Designing a minibinder against pyridoxine/pyridoxamine 5'-phosphate oxidase

This site on the Kineosporia pyridoxine/pyridoxamine 5'-phosphate oxidase mixes hydrophobic side chains with charged groups and accessible backbone. The chemical problem is to cover the greasy surfaces while giving partners to the polar groups that lose their water. All structures and binding effects described here are computed predictions, with no laboratory measurement behind them.

Target sequence: MSIEHVDPAFSAQRLSYQVPGLAETELAASPLAQFRQWYDEALAHPEVSEPNAMAVATVDAFGAPTVRTVLLKHAERLGFVFFTNYGSRKATELAANPVAALDLVWMPLHRQVTVRGVVERLDERATLEYFRSRPWGSRIGAWASHQSQVVASRDALVERWREFSERWPDTGQPDDVPLPPNWGGFLVRPVEIEFWQGQPSRMHDRLVFLPAAADPTDLRITPDLLPLLDDPKAWQTIRREP

Starting binder, 75 residues: GEYDELDEEATERAERIARRFNFDYEDFVELAFDALAEEQEKRGGRSANAYEDLEFLEMFLEVLEELDERLRRRR

The predicted pose of the binder on its target:
């Protein structure tokens, strides 16, 4: 049997690109510092659209994973934060099984950041502070989009928006719209953060931050190893094979 | 007009997002409201209490619903 026709559109997609490698000696002192460096580079890159778009994988009560995109809103010393409806499927799954994986992909930079971690609800004060920092229209939109049934018609959504905008007119004050009852944040506290840098040689750099006390061969998520992302002494680094 | 230009920009962003990311619908709708609010602030915009902002939002959401239906057919 001779070799079948190989479609050049698939087999000849080897790109030659010039990117800096990611050496262990070039890592920032902490995973937070490293993440912020890469995020700032993604934000400044003209071909990276939506640099804070982040896939979130959750596991339901039956052990089945699901995944969807959210927007990363904060990366801070405790972890990564996104906001959503606490009655959503992802939130229901996290209530039953509070672990998640995150993935940020910046294709033009040939970079990925992946996270495995423990999830908790963001405290109410932090949720309110973030909500009040948003423009009035965004605060009304949170009411209109997170009040219930996703399958509501466009007319129903517009009617809800009109109702809430009349109920809470823009007075220029950050508290003129109350926090919706099921709107809030999730904090993902990492036990593992991988920085992936693509290379032309396909020997991609995979540098991973793990808690300093962790066994690098143990892939379990253990909630007793949740170091602060900005503490350089709390983390070890390892390189993974591609 | 200016309203037409804003609608074109929102439509292009929604199409880009819809082709690249699989947001849950509620989060996608919230993203659309955020985009509208940000654009209005950049233009030194009026309070979103104005009735005309609601009409712009209706057009924007119509585009998002059309794109969402296209995404569901691919699944």
């Amino acid at each position: 049997m001779s070799i079948e026709h190989v479609d050049p559109a698939f087999s000849a997609q080897r790109l030659s690109y010039q990117v800096p490698g990611l050496a262990e000696t070039e890592l920032a002192a902490s995973p937070l510092a490293q993440f912020r460096q890469w995020y700032d580079e993604a934000l400044a890159h003209p071909e990276v659209s939506e640099p804070n778009a982040m896939a979130v994988a959750t596991v339901d009560a039956f052990g089945a994973p699901t995944v969807r995109t959210v927007l990363l809103k904060h990366a801070e010393r405790l972890g990564f934060v996104f906001f959503t409806n606490y009655g959503s499927r992802k939130a229901t799954e996290l209530a039953a099984n509070p672990v998640a994986a995150l993935d940020l992909v910046w294709m033009p930079l040939h970079r990925q950041v992946t996270v495995r971690g423990v999830v908790e609800r963001l405290d109410e004060r932090a949720t309110l502070e973030y909500f009040r920092s948003r423009p009035w229209g965004s605060r009304i939109g949170a009411w209109a989009s997170h009040q219930s049934q996703v399958v509501a018609s466009r007319d129903a959504l517009v009617e809800r928006w009109r109702e809430f905008s009349e109920r809470w007119p823009d007075t220029g004050q950050p508290d003129d719209v109350p926090l919706p009852p099921n709107w809030g944040g999730f904090l993902v506290r990492p036990v593992e953060i991988e920085f992936w840098q693509g290379q032309p040689s396909r020997m991609h750099d995979r540098l991973v931050f793990l808690p300093a006390a962790a066994d690098p061969t143990d892939l379990r998520i253990t909630p007793d190893l949740l170091p602060l992302l900005d503490d350089p002494k709390a983390w070890q680094t390892i390189r993974r094979e591609p | 007009g200016e309203y037409d230009e804003l609608d074109e920009e929102a439509t292009e962003r929604a199409e880009r997002i819809a082709r690249r990311f699989n947001f849950d619908y509620e989060d996608f709708v919230e993203l659309a409201f955020d985009a509208l609010a940000e654009e209005q602030e950049k233009r030194g915009g009026r309070s979103a209490n104005a009735y005309e902002d609601l009409e712009f939002l209706e057009m924007f959401l119509e585009v998002l619903e059309e794109l969402d239906e296209r995404l569901r057919r691919r699944r």

Each trial makes substitutions in the best design so far and is compared with it.

1. Q: What does Val29Leu do in the binder's second helix? A: The modelled interaction gets much stronger, and leucine is carried forward. Like valine, it lies against target Ser145 and Leu157, but the binder shifts. Binder Asp53 gains a salt bridge to target Arg162, and new hydrogen bonds reach target Leu157 and Thr69, while helix 1 gives up some contacts with target Ser49 and Glu50. The longer side chain may favor this new seating.

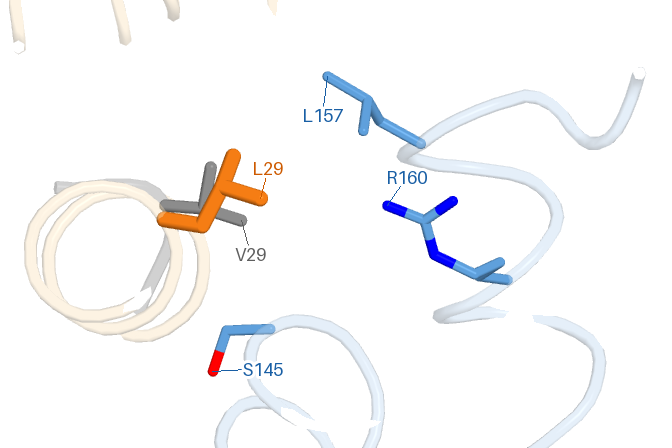
Val29Leu, with the old side chain in gray, the new one in orange, and target Ser145, Leu157 and Arg160 in blue. Only one of the repeated predictions is pictured each time, with dashes for its possible hydrogen bonds; only those that persist from model to model count as bonds in the text.

2. Q: How does Glu38Ala, further along helix 2, fare? A: It greatly underperforms in silico and is dropped. Neither side chain touches the target consistently, so local contacts do not explain the result. The binder moves, recovering starting contacts with target Ser49 and Glu50 and losing the bonds gained in trial 1.

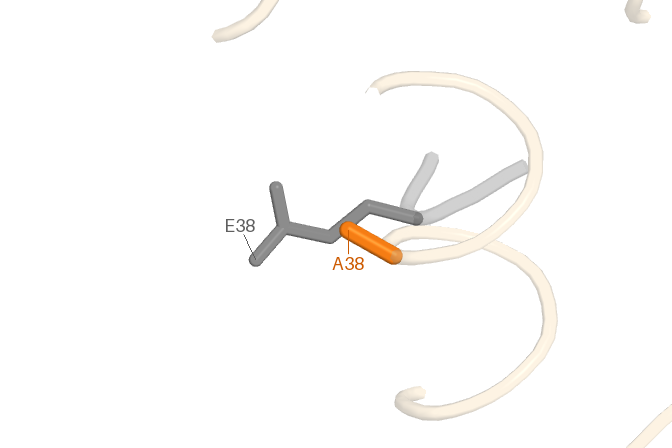
Glu38Ala, with no target residue near enough to draw.

3. Q: What happens when Asp27Glu lengthens an acid in helix 2? A: The modelled interface deteriorates, so aspartate stays. Both acids hydrogen-bond to target Thr84 and pair with target Lys90. Glutamate also presses against that threonine, while binder Glu30 loses its packing against target His146, suggesting that the extra methylene crowds this polar cluster.

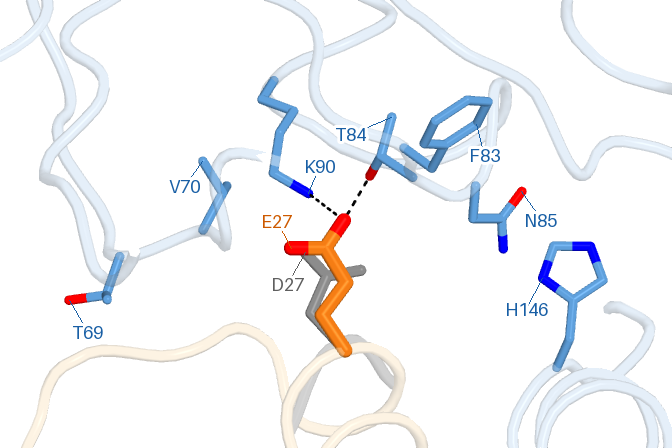
Asp27Glu beside target Thr84, Lys90 and His146.

4. Q: What comes of Tyr25Phe+Gln40Lys+Phe60Leu, across helices 2 and 3? A: The modelled interaction gets much weaker, and none is kept. Binder position 25 trades a glancing contact with target Leu157 for one with Val151. Position 40 leaves target Trp161, position 60 leaves target Leu157 and Val158, and the binder shifts. Reduced hydrophobic coverage is a plausible cause, though this trial cannot apportion blame.

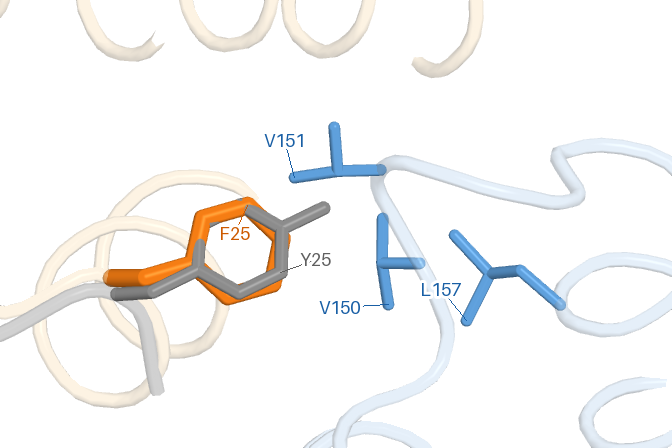
Tyr25Phe with target Val150, Val151 and Leu157.

5. Q: What is the effect of Phe33Leu in helix 2? A: The modelled interface deteriorates sharply, and phenylalanine is retained. Leucine still meets target Gly141 and Trp161 but exchanges Ala144 for Leu157. Binder Asp7 switches its hydrogen bond from the target backbone at Leu157 to Arg154. The cost may lie in this wider rearrangement more than in the missing ring.

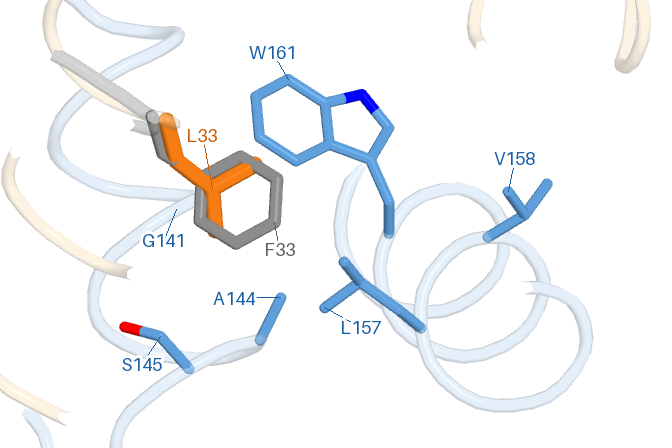
Phe33Leu among target Gly141, Ala144, Leu157 and Trp161.

6. Q: How does Ala10Val+Leu29Asn+Ser47Asp compare? A: It performs about the same in silico and is not adopted. Binder Val10 in helix 1 gains packing against target Val158, while loop position 47 loses target Trp136. Binder Asn29 keeps leucine's contacts with target Ser145 and Leu157. Asparagine resembles leucine in shape, so shape may matter more than greasiness here, although the other substitutions could mask a cost.

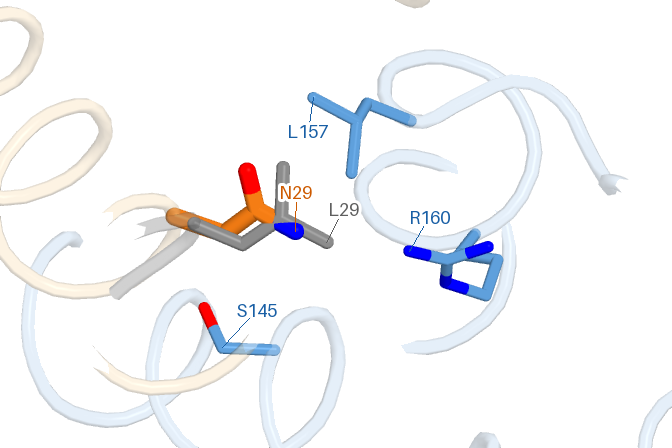
Leu29Asn with target Ser145, Leu157 and Arg160.

7. Q: What follows when Glu26Asp shortens an acid in helix 2? A: The modelled interaction is essentially unchanged, and glutamate stays. Aspartate preserves the hydrogen bond to target Asn85 and the contact with His146, and adds Ser145. Either length appears to reach a polar partner.

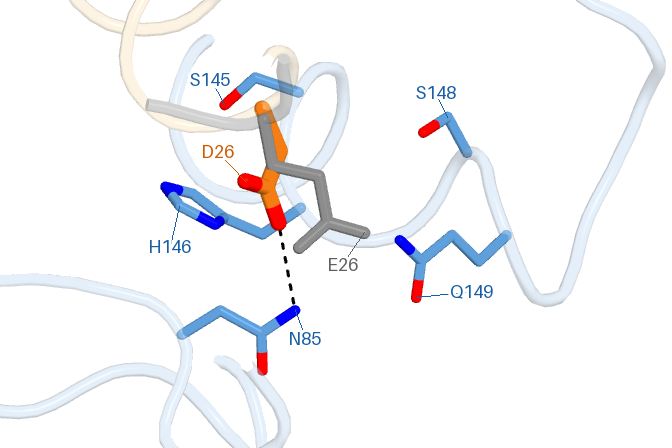
Glu26Asp near target Asn85, Ser145 and His146.

8. Q: What does Phe33Ser+Leu36Phe+Arg75His do? A: This design underperforms in silico and is set aside. Binder Ser33 still contacts target Gly141 and Trp161 but loses Ala144, and binder Glu30 loses its hydrogen bond to target His146. Position 36, previously out of contact, reaches target Trp161, while the binder's final residue stops brushing target Met107. The new ring may partly replace the lost one, but the effects are not separated.

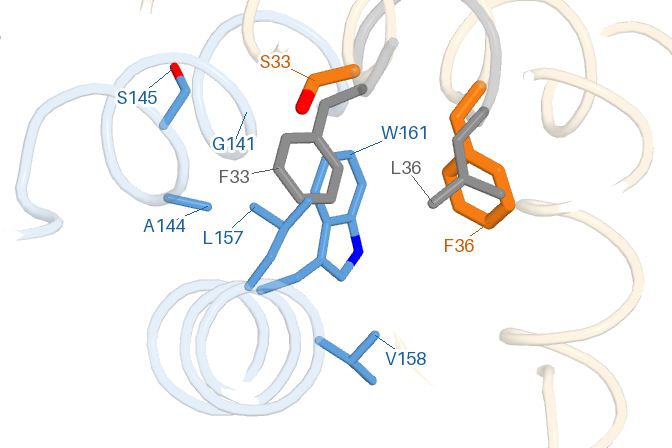
Phe33Ser+Leu36Phe facing target Gly141, Ala144 and Trp161.

9. Q: How does helix 3 respond to Phe56Gln+Phe60His+Leu67Asn? A: The modelled interaction becomes far weaker, and the set is discarded. The phenylalanines together cover target Leu157, Val158 and Trp161, and the leucine grazes target Glu50. None of the replacements holds a contact, and the binder shifts. Polar side chains probably suit that hydrophobic patch poorly, and they may also disturb the binder's own packing.

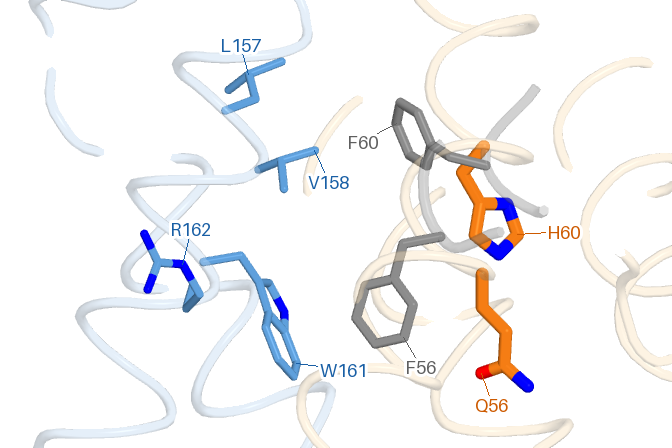
Phe56Gln+Phe60His with target Leu157, Val158, Trp161 and Arg162.

10. Q: What does Phe60Leu do alone? A: The modelled interface deteriorates markedly, so the ring stays. Phenylalanine rests on target Leu157 and Val158, whereas leucine only skims Leu157, and binder Glu30 loses packing against target Ala142 and His146. Hydrophobicity without the ring's reach seems insufficient. This substitution could by itself account for the outcome of trial 4.

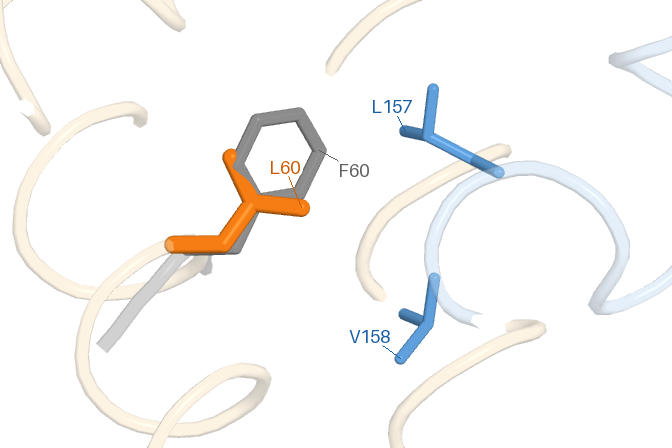
Phe60Leu beside target Leu157 and Val158.

11. Q: What results from Phe21Tyr+Arg73Lys+Arg74Trp, at the ends of helices 1 and 3? A: The modelled interface improves, and all three are carried forward. Binder position 21 keeps its backbone hydrogen bond to target Thr69, while position 73 loses its hydrogen bond to target Ser49. Binder Trp74 retains arginine's packing against target Glu50 and Ala53 and extends it to Thr69. The broad indole may cover this surface better, but no substitution can be credited individually.

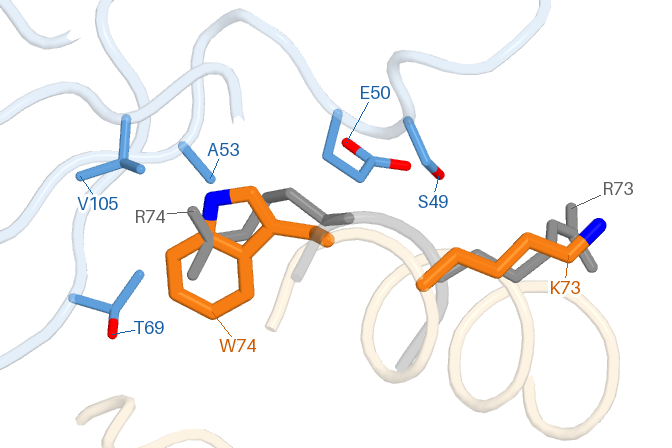
Arg73Lys+Arg74Trp with target Ser49, Glu50, Ala53 and Thr69.

12. Q: How does Phe33Leu fare on this background? A: The modelled interaction holds about level, and phenylalanine remains. Leucine now keeps the ring's contacts with target Gly141, Ala144, Ser145 and Trp161 and adds Leu157. The contrast with trial 5 suggests that leucine suffices when the surrounding interface lets it cover the same surface.

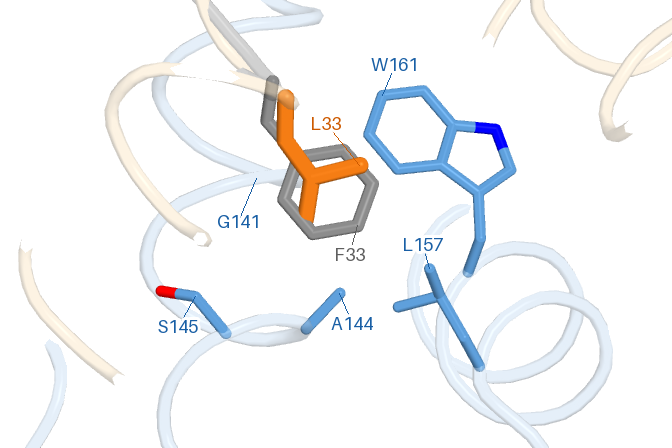
Phe33Leu against target Gly141, Ala144, Ser145, Leu157 and Trp161.

13. Q: What about Leu36Phe alone, in helix 2? A: It roughly matches the best design so far in silico and is not kept. Neither residue makes a lasting target contact. The packing against target Trp161 in trial 8 may have depended on the space opened by binder Ser33.

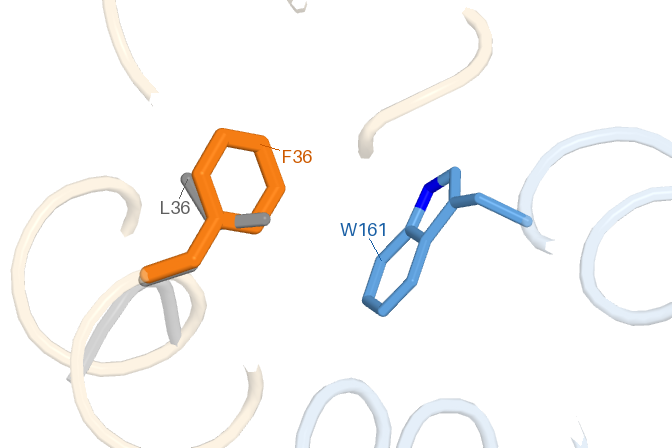
Leu36Phe with target Trp161.

14. Q: What is the effect of Phe23Val+Glu26Gly+Arg70Gln? A: The design underperforms by a wide margin in silico and is dropped. In the loop after helix 1, valine keeps target Thr69 but loses Leu71. Glycine forfeits the hydrogen bond that binder Glu26 now makes to target Ser148, and glutamine in helix 3 gives up a salt bridge to target Glu50. Any of these losses could contribute, as could glycine's tendency to loosen helices.

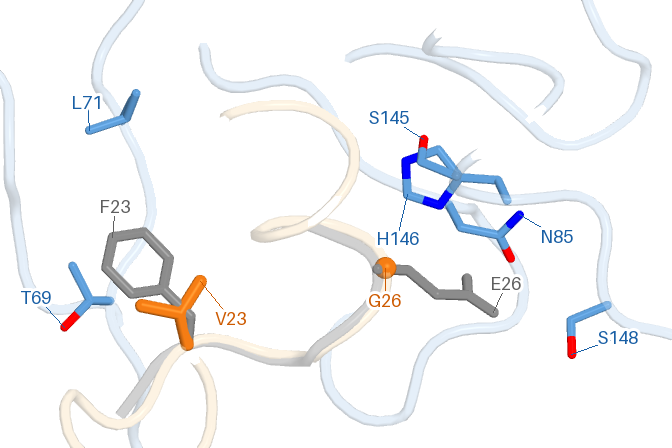
Phe23Val+Glu26Gly with target Thr69, Leu71, Ser145, His146 and Ser148.

15. Q: What does Glu26Asp do in the current design? A: The modelled interface is about as good as before, and glutamate is kept. Aspartate still sits against target Ser145 and His146 but makes no hydrogen bond to Ser148, so that bond appears dispensable.

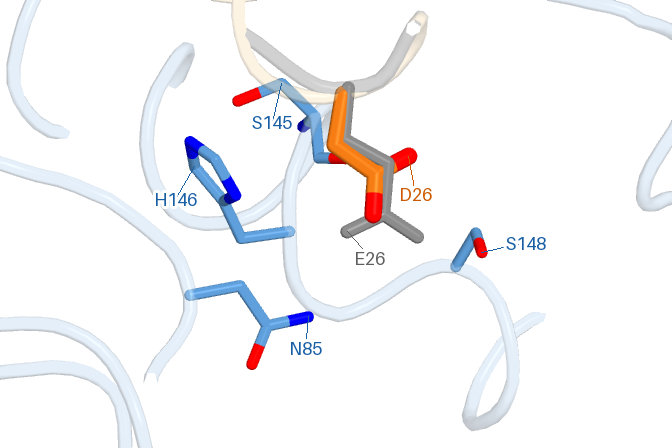
Glu26Asp beside target Ser145, His146 and Ser148.

16. Q: What happens with Asp53Tyr in helix 3? A: The modelled interaction gets much weaker, so aspartate stays. The acid touches target Val158 and forms a salt bridge with Arg162, whereas tyrosine meets target Trp161 instead. The binder shifts, and its Asp7 loses contact with target Ala156 and Leu157. Lost charge pairing, added bulk or both may be responsible.

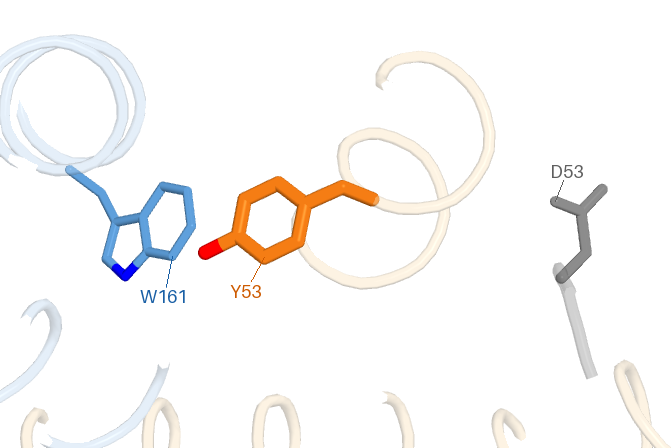
Asp53Tyr near target Trp161, with the old binder overlaid on the new pose.

17. Q: How does Asp24Glu, in the loop after helix 1, compare? A: The two designs are about even in silico, and aspartate remains. Glutamate keeps the salt bridge to target Lys90, bonds to its backbone and also pairs with target Arg68. The added contacts bring no clear benefit, perhaps because ordering and desolvating a longer side chain offsets them.

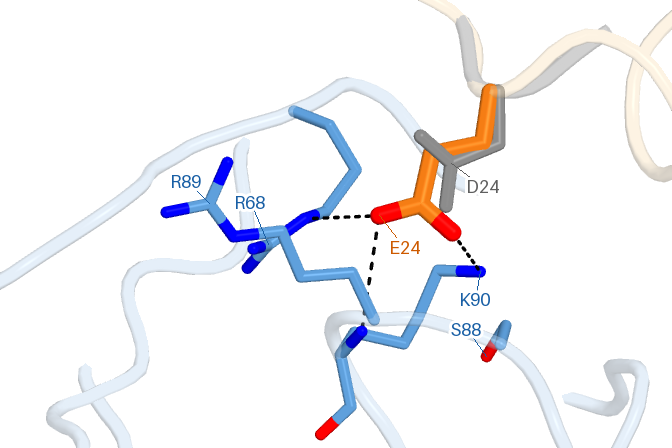
Asp24Glu with target Arg68, Ser88, Arg89 and Lys90.

18. Q: What comes of Thr11Asp+Glu26Asp+Glu52Asp? A: The modelled interaction changes little, and the set is not adopted. Binder Asp11 in helix 1 gains a salt bridge to target Arg154, position 26 again loses its bond to target Ser148, and binder Asp52, in a loop, only brushes target Arg162. The gains and losses may cancel, or each may be minor.

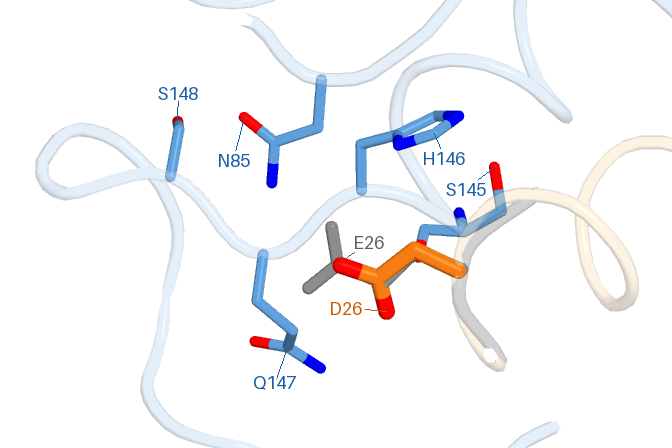
Glu26Asp among target Asn85, Ser145, His146 and Ser148.

The best design overall comes from trial 11. It carries Phe21Tyr+Val29Leu+Arg73Lys+Arg74Trp and far outperforms the starting binder in silico, with a confidently predicted interface.

Final sequence: GEYDELDEEATERAERIARRYNFDYEDFLELAFDALAEEQEKRGGRSANAYEDLEFLEMFLEVLEELDERLRKWR

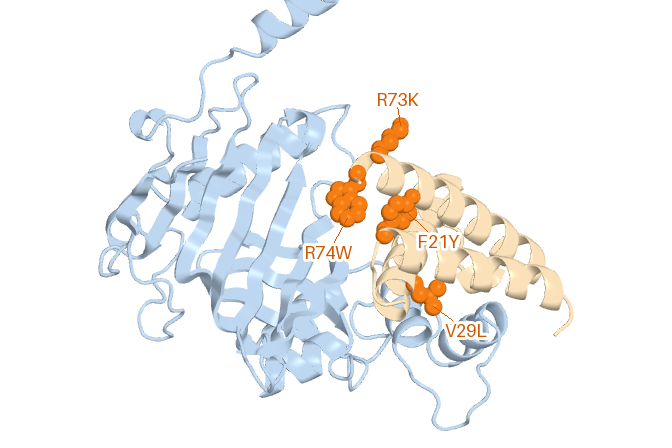
The final complex, with the target in pale blue, the binder in pale orange and side chains that differ from the start as orange spheres.

The predictions favor a binder that covers target Leu157, Val158 and Trp161 with large hydrophobic side chains. Binder Phe60 has the clearest support, while Phe56 is tested only in combination. Position 29 favors leucine over valine, and position 33 favors phenylalanine, with leucine tolerated in only one background. Near target Thr69, the favored binder has Asn22 bonding to the target backbone and Phe23 and Trp74 supplying aromatic packing, though their separate contributions are unresolved.

Around these patches, the predictions favor matched charges: short acids at binder positions 27 and 53 face target Lys90 and Arg162, and binder Arg70 faces target Glu50. Binder positions 24 and 26 accept either acid. Binder Glu30 and Asp34 add polar contacts but are untested. The changes to avoid are small or polar replacements across the hydrophobic face, a longer acid at 27, tyrosine at 53, and alanine at 38, even though that position makes no lasting contact with the target.